Student: A tyrosine stands out in this site, the only one there, lying beside a strand and a helix. It belongs to a DUF1643 domain-containing protein from Pseudomonadota.

The target is: MSAVENQKTAVLSGCNLYRYELIRGDLSDPLVFIMLNPSTADADVDDDTIESCLRFVKANGKTGLVVYNLYALRSTSPKGLWTSEDPVGVENDKHLSEAAKNYKNIVCAWGVNARDDRVQEVVSLLKSNGANLLCIGKNKHGSPMHPLYKKAKPLEMAWDVDS

The starting minibinder is: QRRPEPVSSEREPGETFSRLEDGSYELIVTKAALRARLRARGASLGPRGQVELAPARYRARLAARGVEVAWIRVSPDEERQVITLHARPKR

Tutor: That is the target's Y20, which the binder's W71 touches. The binder also pairs a strand with the target's A10 and L12, and lays a helix against nearby loops. Every structure and binding effect here comes from computation, not experiment.

Student: I'll name edits on the binder and their partners on the target. R73 lies against V11 and forms a salt bridge with E21, while S75 grazes K8 and T9. How does binding shift with R73N/S75L?

Tutor: It is predicted to drop sharply. No reliable bound structure emerges, so the cause is uncertain, though asparagine cannot replace that salt bridge.

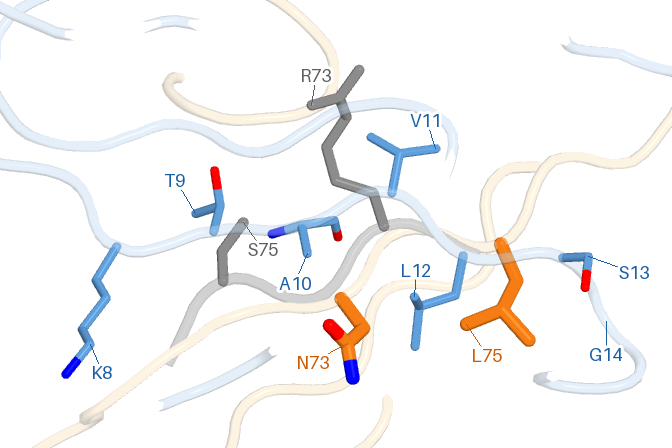
R73N/S75L near the target strand from K8 to G14, with old side chains gray, new ones orange and target residues blue. The close-ups each come from a single predicted structure, whose polar contacts are dashed; the text counts only contacts that most of the models share.

Student: R59 touches G14 and hydrogen-bonds to its backbone. Is R59V/S75T at least as good as the start?

Tutor: Yes, it far surpasses it in the predictions, becoming the working design. V59 keeps touching G14 without the hydrogen bond, and T75 settles against T9. Threonine's branched side chain suits strands, which may help, but the edits share the credit.

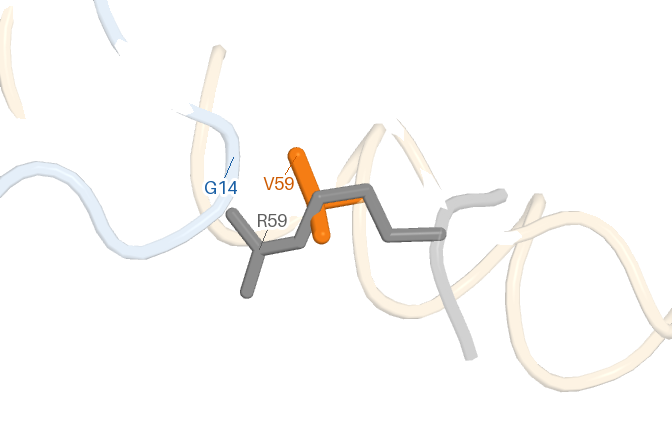
R59V beside the target's G14.

Student: A70, in a loop, touches E91, and P76 rests on A43 and D44. Would A70I/P76E mature affinity?

Tutor: No, predicted affinity erodes badly. Both positions trade those contacts for backbone hydrogen bonds, I70 with G14 and E76 with K8. Glutamate may be unwelcome near the acidic D44.

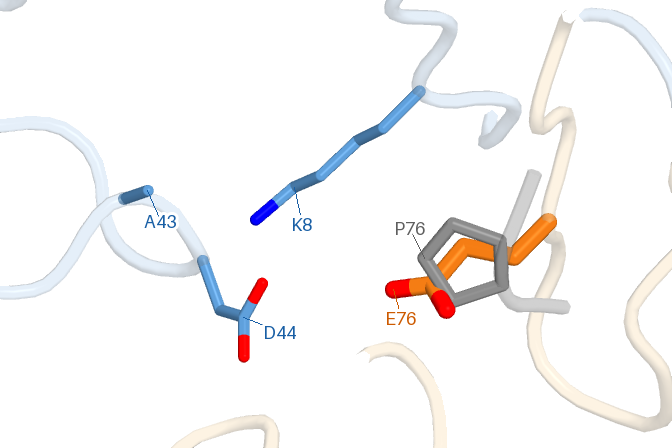
P76E with the target's K8, A43 and D44.

Student: On the helix, R48 touches V45 and V51 touches D44. What does R48P/V51I/R73I do, with R73 bridging to E21?

Tutor: Modelled binding falls steeply. P48 loses contact, I51 only brushes D44, and I73 keeps V11 but loses E21. Removing two arginines from this acidic surface is probably costly.

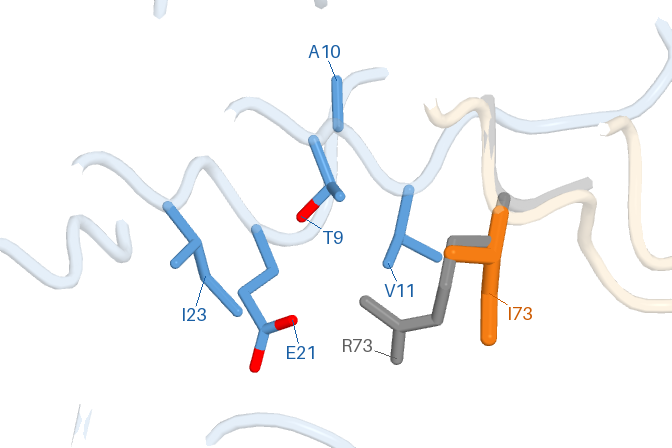
R73I with the target's V11, E21 and I23.

Student: Does V51H/T75Q match the working design, changing residues that touch D44 and T9 respectively?

Tutor: No, it is predicted to fall short. H51 moves to D42, while Q75 stays on T9. Compact, branched residues may fit both places better.

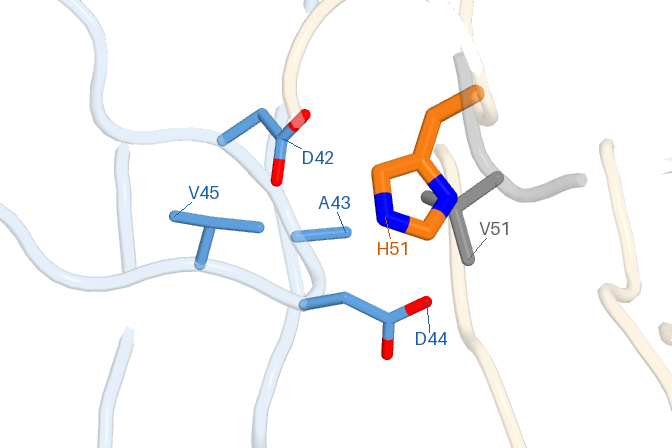
V51H beside the target loop from D42 to V45.

Student: R48 touches V45, E52 sits near the like-charged D42, and A70 touches E91. Does R48I/E52K/A70V improve affinity?

Tutor: No, computed affinity is much lower. Neither I48 nor K52 holds a contact, and V70 only skims S13, G14 and E91. Reversing the charge looks attractive, but the lysine finds no partner.

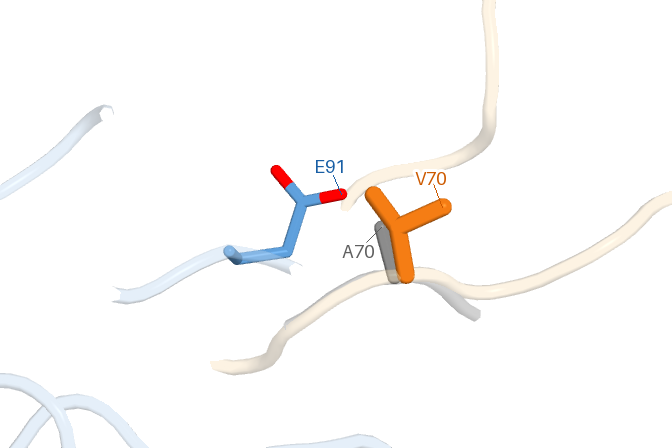
A70V near the target's E91.

Student: W71 nestles among V11, Y20, E91 and H95, and R48 meets V45. Which way does R48E/W71F move binding?

Tutor: Far downward, by prediction, with no trustworthy placement of the binder. Plausibly phenylalanine underfills the tryptophan's site, or the target's aspartates repel glutamate.

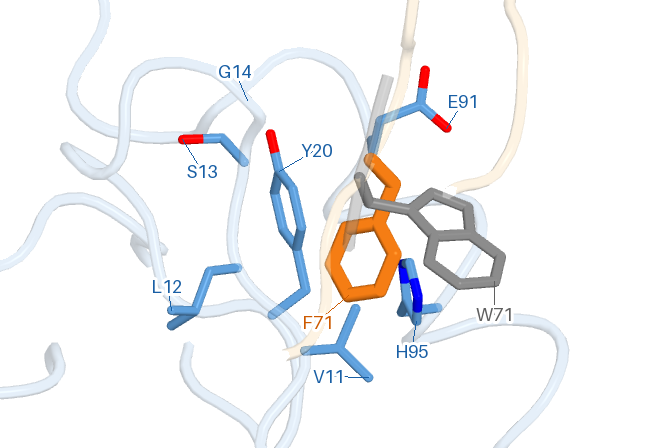
W71F laid onto the earlier design's pose, with the target's V11, Y20, E91 and H95.

Student: G49 has no lasting contact, P55 grazes L12, and I72 touches L12 and pairs with its backbone. Does G49A/P55L/I72L clear the bar?

Tutor: Yes, it is predicted to surpass it and becomes the working design. L55 reaches L12 and N16, L72 keeps the backbone pairing, and A49 stays off the target. The binder's K31 also gains a salt bridge with D44. Replacing glycine and proline may steady the helix.

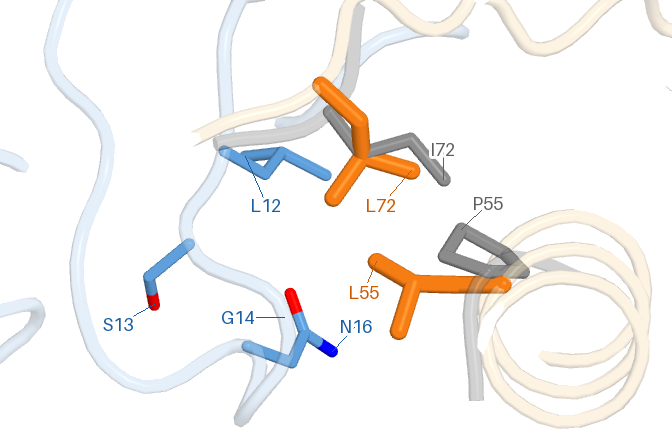
I72L and P55L with the target's L12, S13, G14 and N16.

Student: Would R73W/P76W mature affinity, replacing the contacts with V11 and E21, and with A43 and D44?

Tutor: No, the modelled loss is large. The binder sits differently, with W73 on L12 and W76 hydrogen-bonding to L12, G14 and E91. The bulky rings may not fit the original arrangement.

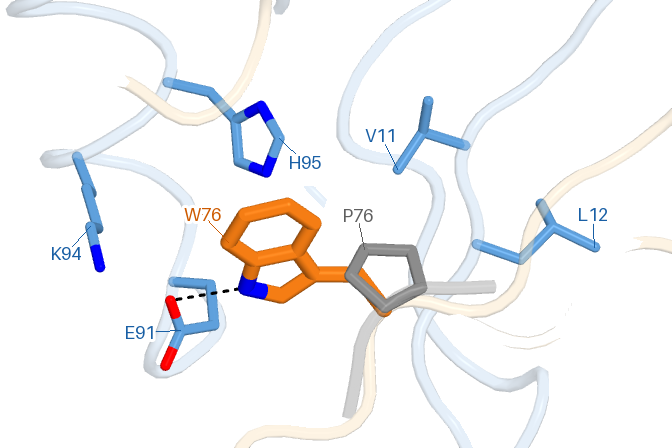
P76W near the target's V11, L12, E91, K94 and H95, with the old binder laid onto the new pose.

Student: How does binding respond to W71M/P76L, at the tryptophan against Y20 and the proline against A43 and D44?

Tutor: It is expected to weaken greatly. L76 keeps both partners, but M71 holds only V11 and H95, losing Y20 and E91. A flexible chain probably cannot cover what the broad ring does.

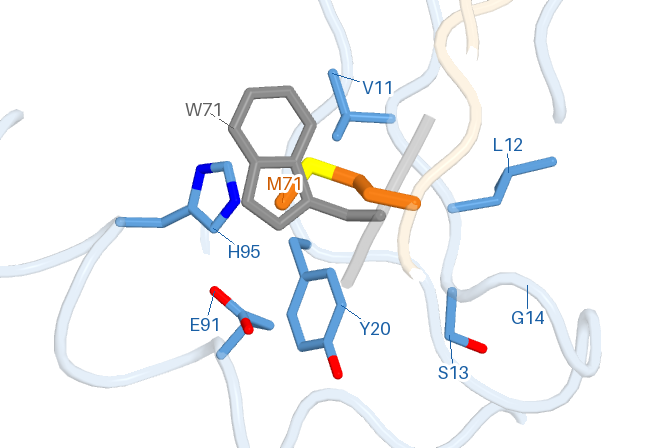
W71M with the target's V11, Y20, E91 and H95.

Student: L55 touches L12 and N16, and L72 pairs with the L12 backbone. Does L55Y/L72A hold level with the working design?

Tutor: No, it falls far short in the predictions. Yet Y55 keeps both partners and adds a hydrogen bond to N16, and A72 retains the pairing. The binder's P47 leaves D44 and V45, so the helix may be displaced.

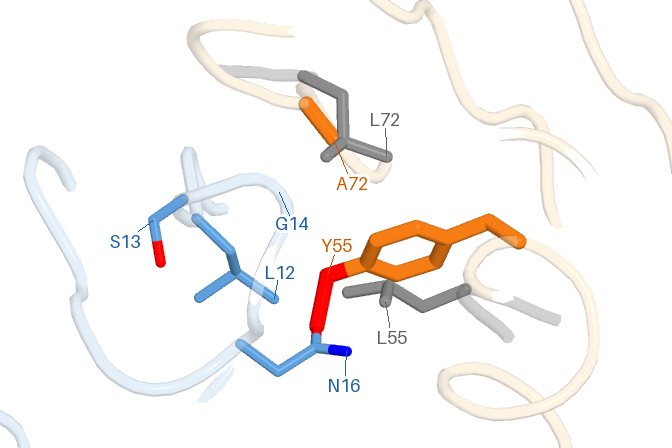
L55Y/L72A with the target's L12, S13, G14 and N16.

Student: P47 leans on D44 and V45, while E52 now brushes N16. Is P47A/E52M affinity-maturing?

Tutor: No, predicted affinity drops heavily. M52 contacts N16, but A47 hardly reaches its partners, and the binder's R48 swings from T40 and V45 toward N16. Proline may help seat this end of the helix.

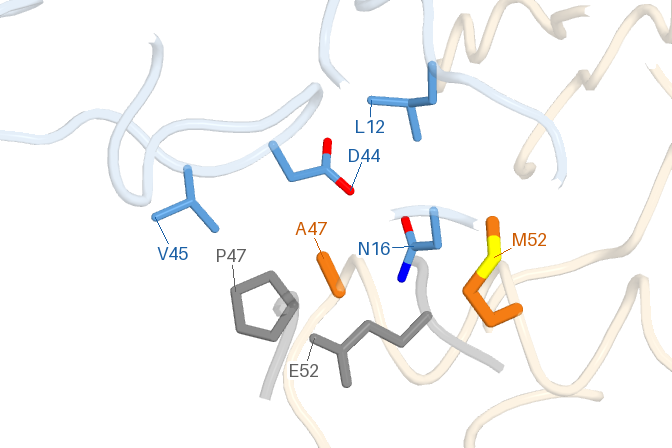
P47A/E52M with the target's L12, N16, D44 and V45.

Student: V59 sits against G14. Where does binding go with E52M/V59F?

Tutor: Steeply down, as modelled. M52 merely grazes N16 and F59 stays on G14, while the binder's V51 loses A43 and L55 loses N16. The ring may push the helix away, though E52M, shared with the previous round, could be responsible.

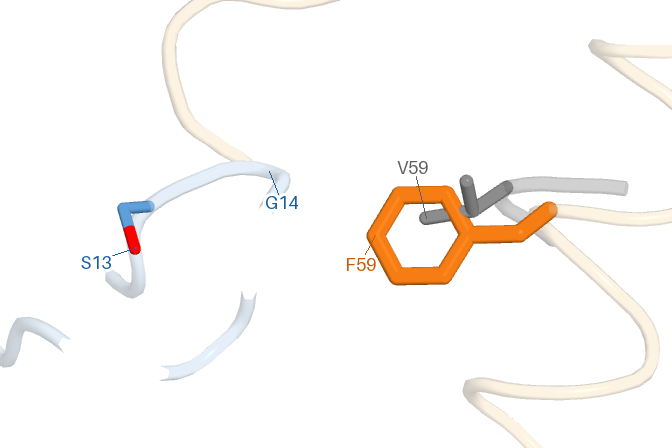
V59F beside the target's S13 and G14.

Student: K31 bridges to D44. R48 now bridges to D42, hydrogen-bonds to the T40 backbone and touches V45, despite the target's R74 nearby. Is K31A/R48K as good as the working design?

Tutor: No, it is computed to be far weaker. Neither new residue keeps a contact. Charge alone seems insufficient at 48, perhaps because arginine's forked tip bonds more widely, but the lost K31 bridge may matter too.

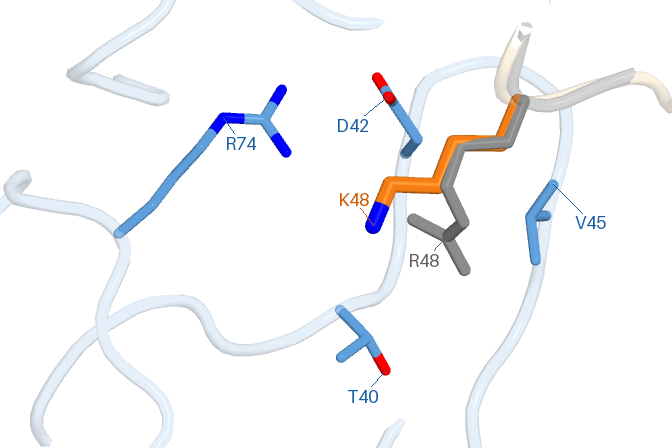
R48K with the target's T40, D42, V45 and R74.

Student: P47 touches D44 and V45. V74 bonds to T9 and A10 and touches L12 and A43, while T75 hydrogen-bonds to T9. Would P47I/V74I/T75K raise affinity?

Tutor: No, a large decline is predicted. I47 keeps only D44, I74 only the A10 pairing, and K75 touches T9 without the hydrogen bond. Larger residues may disturb a close fit.

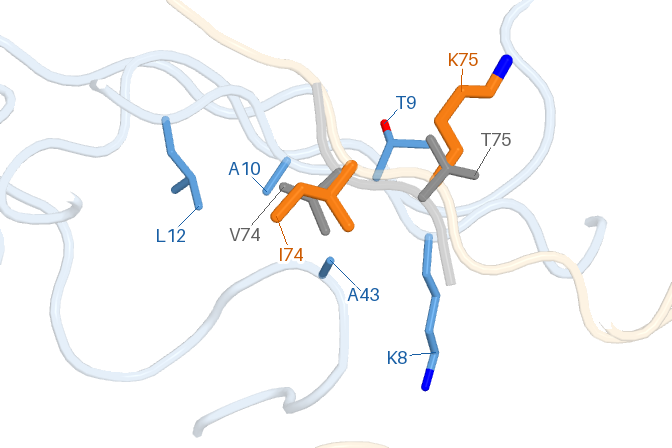
V74I/T75K with the target's K8, T9, A10, L12 and A43.

Student: R37 makes no sustained contact, and A70 touches E91. How does R37L/A70P shift binding?

Tutor: Upward, in the predictions, making this the working design. L37 stays off the target and P70 still touches E91, so contacts don't explain the gain. Proline might stiffen the loop that presents W71.

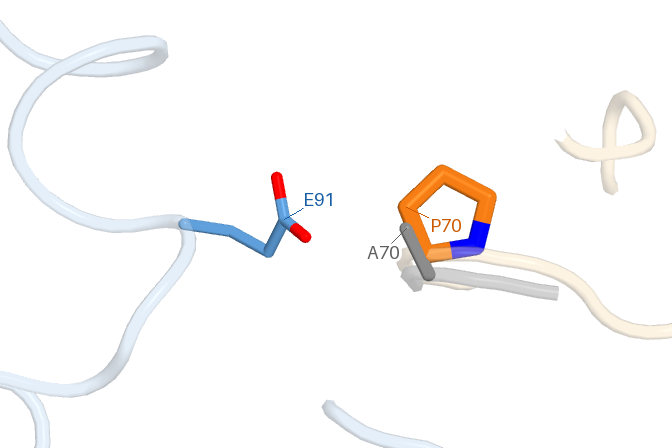
A70P beside the target's E91.

Student: R48 holds T40, D42 and V45, E52 skims N16, and P76 rests on A43 and D44. Does R48D/E52R/P76E meet the standard?

Tutor: No, predicted binding is weaker. D48 touches A41 but faces the like-charged D42, R52 only grazes N16 and A41, and E76 leaves its partners for the K8 backbone. Moving the arginine along the helix apparently doesn't replace its contacts.

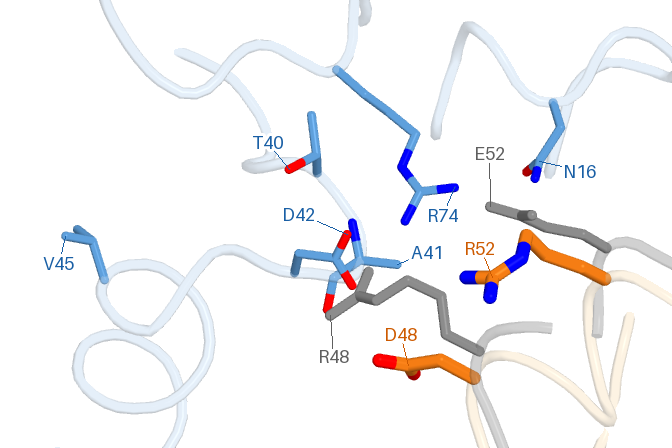
R48D/E52R with the target's N16, T40, A41, D42, V45 and R74.

Student: V74 touches A43 and bonds to T9 and A10. Would R48M/V74K, which also replaces the arginine at D42, mature affinity?

Tutor: No, expected affinity erodes severely, and no dependable complex is predicted. Methionine cannot make arginine's polar bonds, and lysine may be awkward in valine's nonpolar spot.

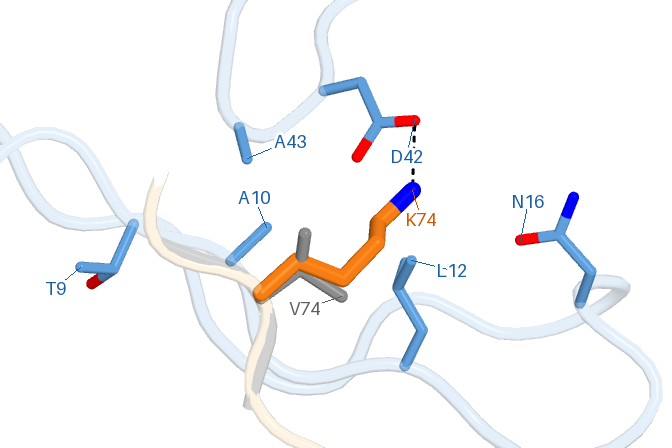
V74K with the target's T9, A10, L12, N16, D42 and A43.

Student: Which design is best overall?

Tutor: The one carrying R37L/G49A/P55L/R59V/A70P/I72L/S75T, predicted to bind far better than the start, with a confidently modelled interface.

Its sequence is: QRRPEPVSSEREPGETFSRLEDGSYELIVTKAALRALLRARGASLGPRAQVELALARYVARLAARGVEVPWLRVTPDEERQVITLHARPKR

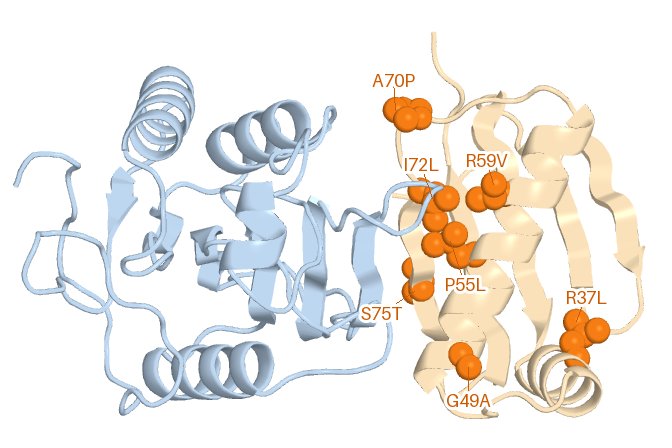
The whole final complex, target pale blue and binder pale orange, with side chains that differ from the start as orange spheres.

Student: So what does this target want from a binder?

Tutor: Edits always come in groups, so individual preferences are inferences. The predictions favor a strand whose L72 and V74 pair with the target's L12 and A10. Around it, they favor a broad aromatic ring at 71 against V11, Y20, E91 and H95, arginine at 73 for E21, and threonine at 75 for T9.

For the target's acidic loop, they favor R48 reaching T40 and D42, K31 reaching D44, and compact P47, V51 and P76 against A43 to V45. Moderate nonpolar residues, L55 and V59, suit L12, N16 and G14, and proline suits 70.

They argue against replacing R48, W71 or R73, putting acids near D42 and D44, and adding bulk at 59 or from 74 to 76. An extra hydrogen bond is not enough when the surrounding fit loosens.